# A nanobody against the mixed surface of SsgA

The site on the sporulation protein SsgA posed a problem of mixed chemistry. Hydrophobic side chains on its helices lay close to glutamates, serines and arginines, with a stretch of strand alongside. A binder had to cover the nonpolar surface while compensating any polar groups that it stripped of water.

Target sequence: MEATIEEEIDLRLVLSPDNGITVPARLRYRTDDPYAVHVSFHIHSDTPVHWTFARELLIEGVFRPCGQGDVRVWPTRHAAQPVVCLALSSPDGDALLETPTVTVSSWLERTLRAVPPGGEAGLLGIEEGLEALLSPES

Starting nanobody sequence: QLQLVESGGGLVQAGGSMRLSCAASGTISNMYMGWHRQAPGKQRELVAKILLSITYLDDSVKGRFTISRDNTKNTVYLQMNSLKVEDTAVYYCAAQGDNDPEPEYWGQGTQVTVSS

Predicted structure:
Amino acid sequence: MEATIEEEIDLRLVLSPDNGITVPARLRYRTDDPYAVHVSFHIHSDTPVHWTFARELLIEGVFRPCGQGDVRVWPTRHAAQPVVCLALSSPDGDALLETPTVTVSSWLERTLRAVPPGGEAGLLGIEEGLEALLSPES
Amino acid sequence: QLQLVESGGGLVQAGGSMRLSCAASGTISNMYMGWHRQAPGKQRELVAKILLSITYLDDSVKGRFTISRDNTKNTVYLQMNSLKVEDTAVYYCAAQGDNDPEPEYWGQGTQVTVSS
Repeated sequence: MEATIEEEIDLRLVLSPDNGITVPARLRYRTDDPYAVHVSFHIHSDTPVHWTFARELLIEGVFRPCGQGDVRVWPTRHAAQPVVCLALSSPDGDALLETPTVTVSSWLERTLRAVPPGGEAGLLGIEEGLEALLSPES
Repeated sequence: QLQLVESGGGLVQAGGSMRLSCAASGTISNMYMGWHRQAPGKQRELVAKILLSITYLDDSVKGRFTISRDNTKNTVYLQMNSLKVEDTAVYYCAAQGDNDPEPEYWGQGTQVTVSS
């Protein structure tokens, strides 16, 4: 059975070392796209910014700095509170975002209860797996 | 002050399994808990960490080791399967109350010896 794990959270958008603003955001995980997480938020308009990246990248970022290309994640502290930082880079600009570690970890835990680590391939189904194996490009 | 006590180490043949336990003297909720190991002549290295139920495993043990916790017992476990001689080390339980890379509390360690 397909499921969507969502949570609306507050991110802190870092503007300078001493200045940030709270932006509402939406975390989504779908069991029919089991390797990815989706983050949506608004910065300066009613049009949301959408980012998609590996669930494993976010999980690893709870524990150590990680990232490739446009998305980097690492644990740190803000005012003695443990936070996870997310650095997003695009041609239109960069964003540095923070969320309390407990917030992102609790949501990730819900996604892991739906799809345990290593269980993602099973959700792609036997037919999708056979197509990948039979494809000359796979 | 949090105290950590490891148990479950010993001698095991390659290919075998072993479960380590780490009992904490107080609540470990919201703490990073982990296992490190130190082989003779090597630096101590991170093996696994857990926060709530989210886990991290070093690449050398992925697919073979599992970390878990039981908050009602304030205990963290390391299940080690398909053991290799290279896994021979003293295994230390560690607790970290912040997100800095260094744990604040350490256990005394338990020896794991994997024989061929």

All structures and effects on binding came from a predictive model, and none was measured. Residues are numbered sequentially along each chain, not by an antibody scheme.

## CDR2 and the helical face

In the starting complex, the binder's Tyr32 in CDR1 and Lys49, Leu51, Ile54 and Tyr56 in CDR2 surrounded the target's Phe63. Binder Ser53 hydrogen-bonded to target Glu109, and CDR3 reached the target strand from Pro75 to Arg77.

The first design changed isoleucine 54 to arginine, and our model suggested that this hindered recognition of the target. Ile54 had rested against the target's Phe63, Ser105 and Leu108, whereas the mutant could not be placed reliably. A charge was probably costly in such nonpolar surroundings. The starting sequence remained the current lead.

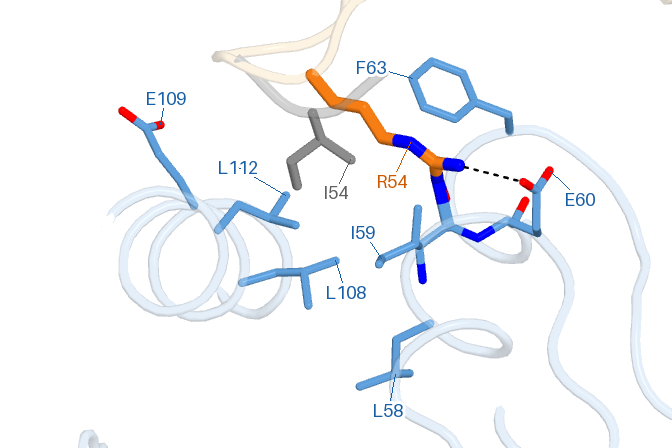
Isoleucine 54 to arginine, with the old side chain gray, the new one orange and target residues, including Phe63, Leu108 and Glu109, blue. The close-ups each come from a single predicted structure, whose polar contacts are dashed; only those that persist from model to model count as bonds in the text.

With leucine 52 to arginine and isoleucine 54 to leucine, the binder was predicted to bind far more avidly. Leu52 had only grazed the target's Ser105, Ser106 and Glu109, but Arg52 hydrogen-bonded to the serines and formed a salt bridge with the glutamate. Leu54 kept the isoleucine's contacts and added target Val62 and Glu109, while the backbone of binder Ser53 gained a hydrogen bond to Glu109. Both charge pairing and fuller packing may have helped, though their shares could not be separated. This design became the current lead.

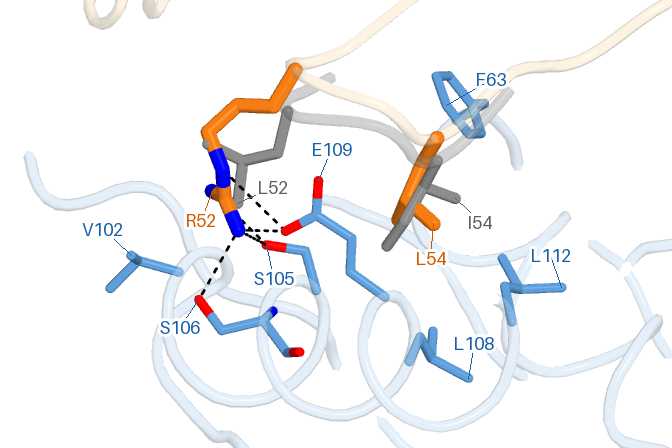
Leucine 52 to arginine and isoleucine 54 to leucine, beside target Phe63, Ser105, Ser106 and Glu109.

The design combining leucine 51 to aspartate, serine 53 to asparagine, leucine 54 to phenylalanine and proline 101 to glutamate gave a large loss in predicted affinity. No trustworthy complex emerged, so only the old contacts offered clues. Aspartate put a charge where Leu51 had met target Phe63, phenylalanine may have crowded the space Leu54 filled, and asparagine may have disturbed the bonds to target Glu109. Pro101 had scarcely reached target Arg77. None of these mutations was kept.

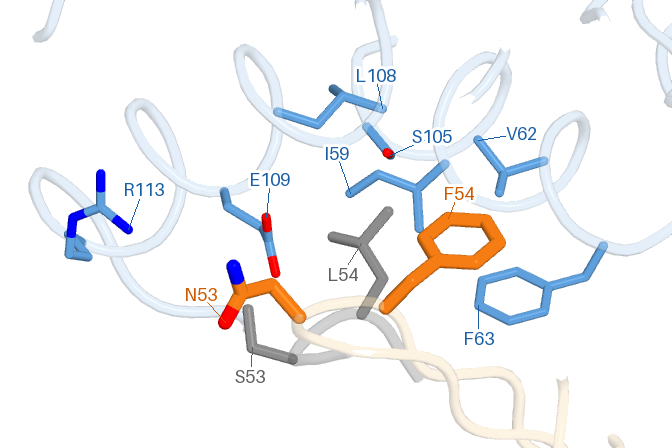
Leucine 54 to phenylalanine and serine 53 to asparagine, laid onto the earlier design's pose near target Phe63, Leu108 and Glu109.

For modelled binding, leucine 54 to histidine was strongly detrimental. Leucine had lain among the target's Val62, Phe63 and Leu108, and with histidine the model found no convincing arrangement. A flat, polar ring was presumably a poor substitute for an aliphatic side chain here, and the current lead stood.

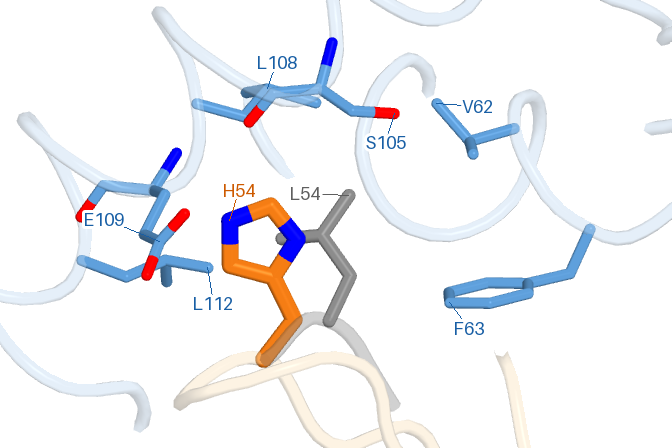
Leucine 54 to histidine, with target Val62, Phe63, Leu108 and Leu112.

When leucine 54 to isoleucine, glycine 97 to glutamate, asparagine 99 to tyrosine and proline 101 to aspartate went into the binder, predicted affinity fell. Position 54 lost its contact with target Val62, and binder Arg52 lost its hydrogen bond to target Ser106. Tyr99 settled against the target's Phe63 and Pro75, while neither new acid found a steady partner. The return to isoleucine may have contributed, but it was not isolated. The design was dropped.

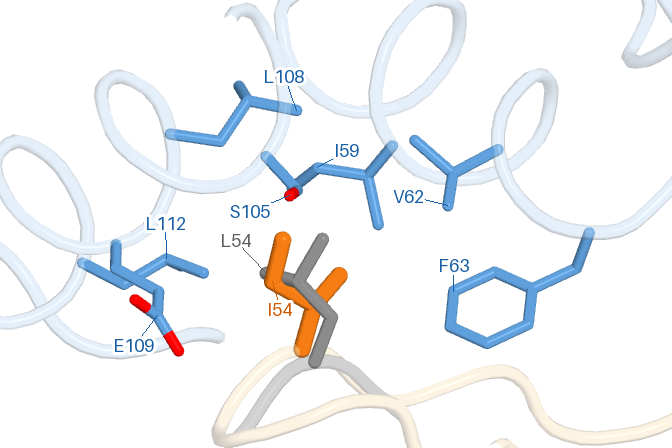
Leucine 54 to isoleucine, with target Val62, Phe63, Ser105 and Leu108.

With leucine 51 to isoleucine, the binder appeared in the model to bind far less tightly. Leu51 had leaned on target Phe63, and its isomer left the complex without a dependable geometry. Since both residues are hydrophobic and equal in size, the likely cause was shape, as isoleucine branches closer to the backbone. Leu51 stayed.

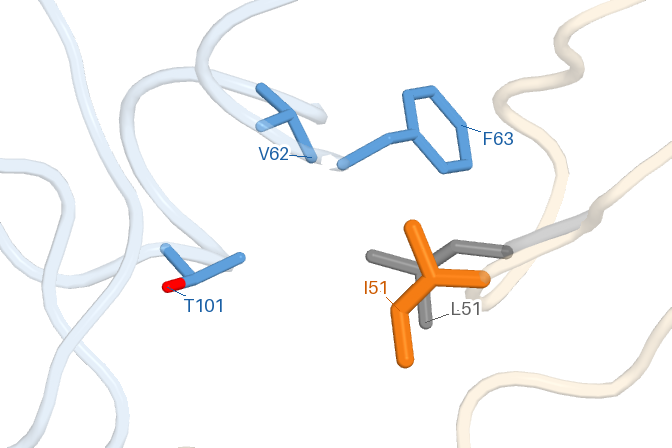
Leucine 51 to isoleucine, near target Val62, Phe63 and Thr101.

## CDR3, the target strand and the neighbouring helices

Our model suggested that glycine 97 to serine enhanced recognition of the target. The contacts did not explain this, since neither residue touched the target steadily and binder Arg52 even lost its hydrogen bond to target Ser106. Serine may have restrained the loop, being less flexible than glycine. Ser97 was carried forward in the current lead.

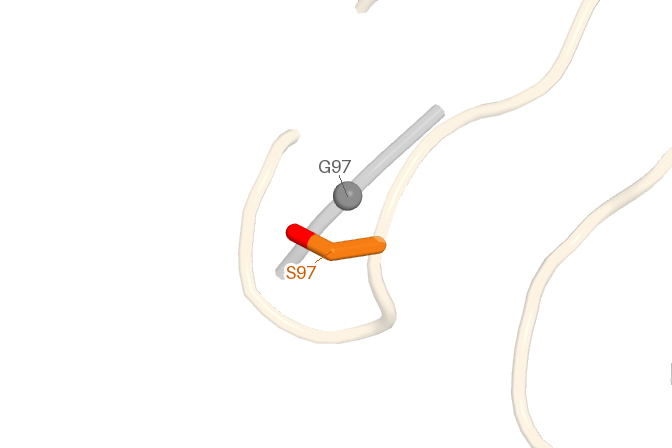
Glycine 97 to serine, with no target residue close enough to be drawn.

With asparagine 99 to tyrosine and proline 101 to aspartate, the binder was expected to bind less avidly. Asn99 had only brushed target Pro82, and Tyr99 now lay against target Pro75. However, position 101 still had no stable partner, and binder Arg52 lost its hydrogen bond to target Ser105. The new ring contact apparently did not cover the cost of the pair, which was discarded.

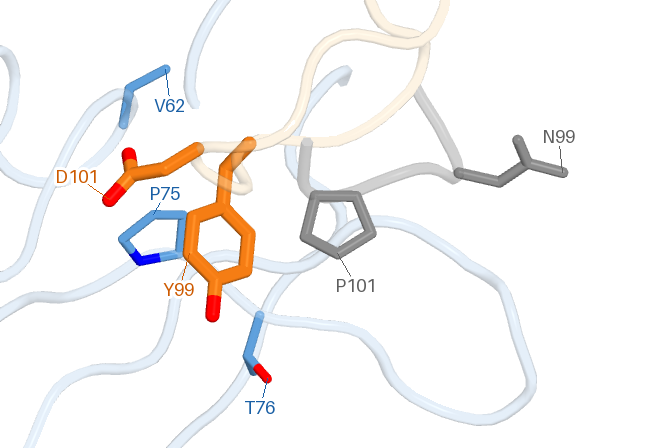
Asparagine 99 to tyrosine and proline 101 to aspartate, with the old binder laid onto the new pose near target Val62, Pro75 and Thr76.

The design carrying tyrosine 32 to phenylalanine, leucine 51 to threonine, arginine 52 to glycine and serine 53 to alanine gave a loss in predicted affinity. Phe32 and Thr51 both still met target Phe63. What disappeared was polar: Tyr32's hydrogen bond to the backbone of target Val62, Arg52's links to target Ser105 and Glu109, and Ser53's side-chain bond to Glu109. Those losses plausibly accounted for the result together, and the current lead was unchanged.

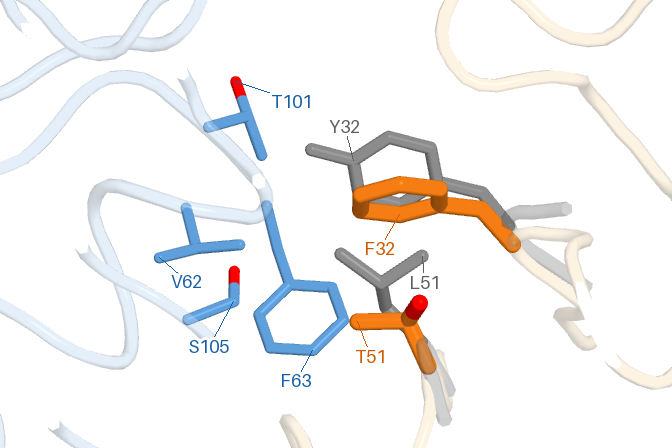
Tyrosine 32 to phenylalanine and leucine 51 to threonine, with target Val62, Phe63, Thr101 and Ser105.

For computed binding, proline 101 to aspartate alone was detrimental. Neither residue made a lasting target contact. Elsewhere, binder Asn99 gained packing and a hydrogen bond to the backbone at target Phe63, while binder Arg52 lost its bond to target Ser105. The effect was probably indirect, perhaps through a loop that had lost proline's constraint. The design was set aside.

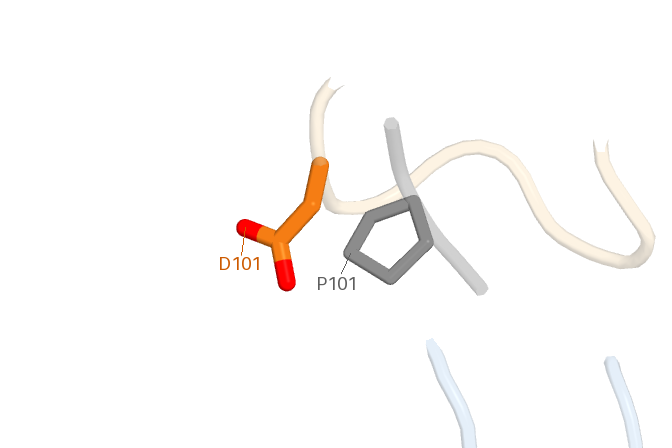
Proline 101 to aspartate, with the old binder laid onto the new pose and no target residue near enough to draw.

When glutamine 96 to serine, asparagine 99 to tryptophan, proline 101 to aspartate and proline 103 to alanine went in together, predicted affinity rose. Only Trp99 among them engaged the target steadily, spreading across Pro75, Thr76 and Arg77. Binder Arg52 exchanged its hydrogen bond to target Ser105 for packing against Ser105 and Ser106, and Leu54 reached target Ile59. A broad indole over the strand was an attractive explanation, although no design isolated it, and Asp101 came along despite having been unfavorable alone. All four mutations entered the current lead.

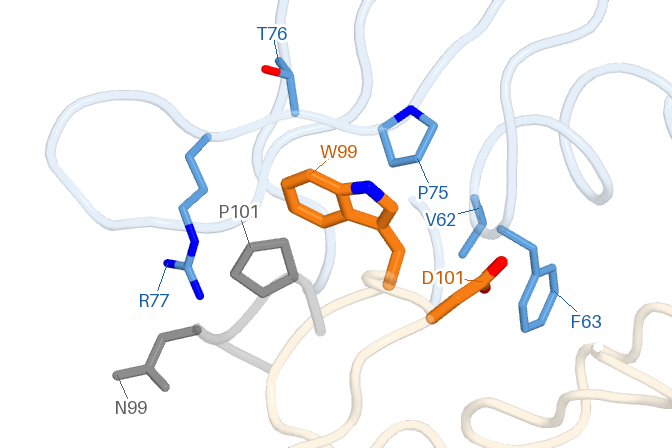
Asparagine 99 to tryptophan and proline 101 to aspartate, with the old binder laid onto the new pose near target Pro75, Thr76 and Arg77.

With isoleucine 50 to methionine, serine 53 to arginine, threonine 55 to tyrosine and tryptophan 99 to glutamate, the modelled binder appeared to bind much less tightly. Arg53 lost the hydrogen bonds to target Glu109 and brought its charge close to target Arg113, while Glu99 retained only Pro75 of the target strand. Met50, like isoleucine, hardly met target Phe63, and Tyr55 reached target Pro117. Packing by binder Tyr32 and Arg52 also thinned. Repulsion and reduced coverage probably both mattered, and the design was not retained.

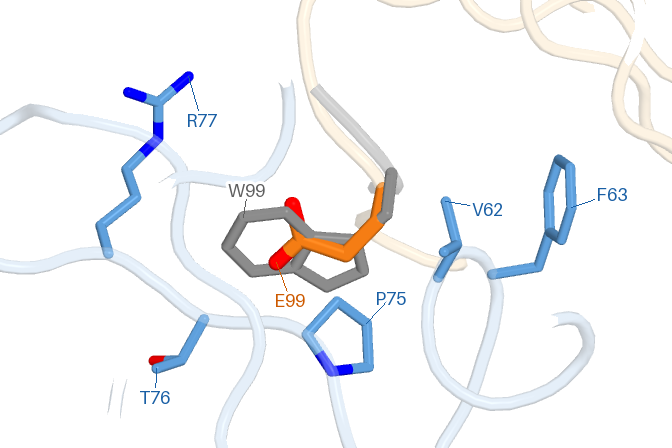
Tryptophan 99 to glutamate, beside target Pro75, Thr76 and Arg77.

## CDR1 and the loops around target Phe63

Our model suggested that asparagine 30 to aspartate had little effect on recognition of the target. Neither side chain held a steady contact, so the added charge presumably lay outside the working interface. The current lead kept Asn30.

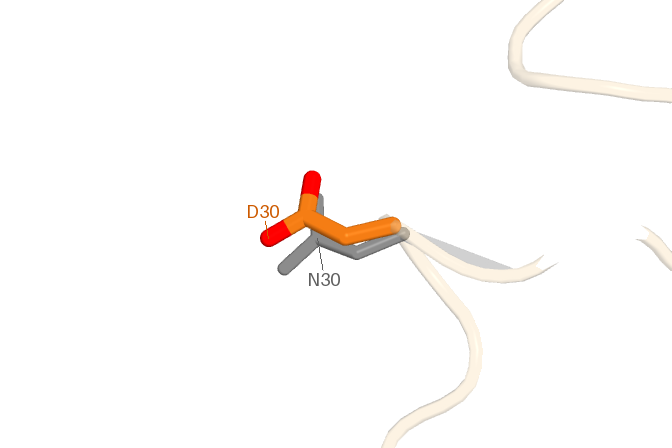
Asparagine 30 to aspartate, with no target residue within drawing distance.

With tyrosine 32 to methionine and tryptophan 99 to glutamine, the binder was predicted to bind far less avidly. Met32 still touched target Phe63 but lost both the packing and the backbone hydrogen bond at Val62. Gln99 left the stretch that tryptophan had covered and merely skimmed the target's Pro82, Thr101 and Val102. Binder Arg52 and Leu54 lost some packing too. Flexible chains seemed unable to replace this pair of aromatic rings, so both rings stayed.

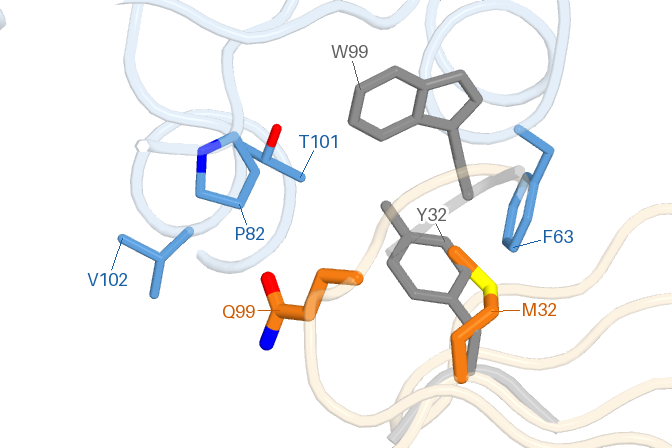
Tyrosine 32 to methionine and tryptophan 99 to glutamine, with the old binder laid onto the new pose near target Phe63, Pro82, Thr101 and Val102.

The design with leucine 51 to glutamine, arginine 52 to asparagine, serine 53 to histidine and leucine 54 to methionine gave a steep loss in predicted affinity. The model could not settle on a bound structure. The mutations replaced the leucines against target Phe63 along with the side chains bonded to target Glu109, which probably undermined hydrophobic and polar anchoring at once. The current lead was retained.

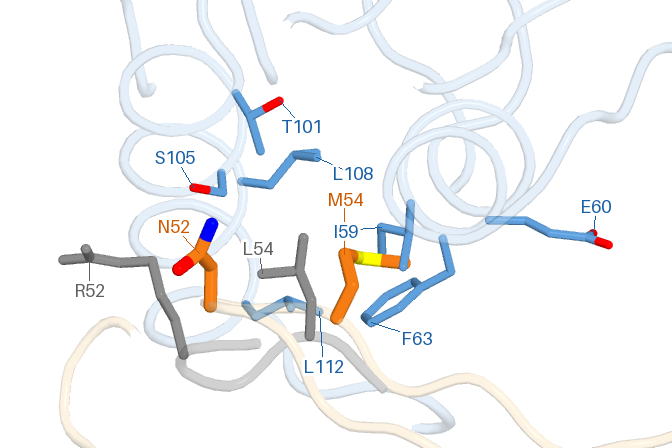
Leucine 54 to methionine and arginine 52 to asparagine, laid onto the earlier design's pose near target Ile59, Phe63, Ser105 and Leu108.

For modelled binding, the combination of tyrosine 32 to glutamine, serine 53 to phenylalanine, serine 97 to valine and aspartate 98 to asparagine was highly detrimental. Gln32 lost target Val62 and only grazed Phe63. Phe53 kept the backbone hydrogen bond to target Glu109 but had no hydroxyl to offer it. Asn98 made a hydrogen bond to target Arg77 where aspartate had made a salt bridge, and Val97 had no steady partner. Although binder Trp99 gained target Pro82, Arg52 and Leu54 lost packing. The damage was likely cumulative, and the design was dropped.

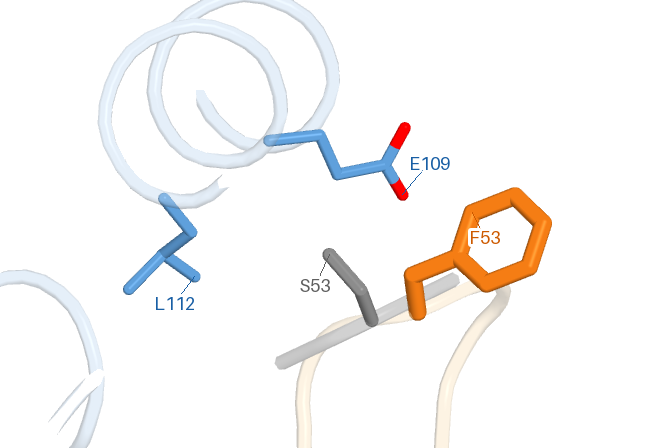
Serine 53 to phenylalanine, beside target Glu109 and Leu112.

## The whole interface

The best design carried Arg52, Leu54, Ser96, Ser97, Trp99, Asp101 and Ala103 as its changes from the start. It was predicted to bind far better than the starting nanobody, and its interface was modelled with confidence.

Final sequence: QLQLVESGGGLVQAGGSMRLSCAASGTISNMYMGWHRQAPGKQRELVAKILRSLTYLDDSVKGRFTISRDNTKNTVYLQMNSLKVEDTAVYYCAASSDWDDEAEYWGQGTQVTVSS

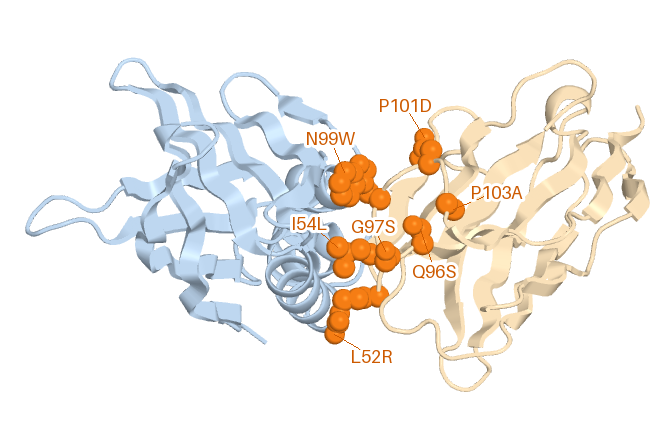
The final complex, with the target pale blue, the binder pale orange and side chains that differ from the start as orange spheres.

The predictions favored a binder that enclosed target Phe63 with Tyr32, Lys49, Leu51, Leu54 and Tyr56. Leucine was preferred at 51, where even isoleucine fared badly, and was the residue of the best designs at 54, where it finally reached from target Ile59 to Leu112. The tyrosines combined packing with hydrogen bonds, Tyr32 to the backbone of target Val62 and Tyr56 to target Arg64, although Tyr56 and Lys49 were never varied.

Around that core, the favored designs met target Glu109 with an arginine at 52 and a small hydrogen-bond donor at 53. They met the strand with an acid at 98, paired to target Arg77, and a broad aromatic ring at 99. These preferences rested on combined mutations and were therefore less certain. The predictions argued most directly against arginine or histidine at 54 and isoleucine at 51, and more tentatively against a positive charge near target Arg113 or the removal of the rings at 32 and 99. They also favored care with CDR3 positions such as 97 and 101, which shifted predicted binding without steadily touching the target.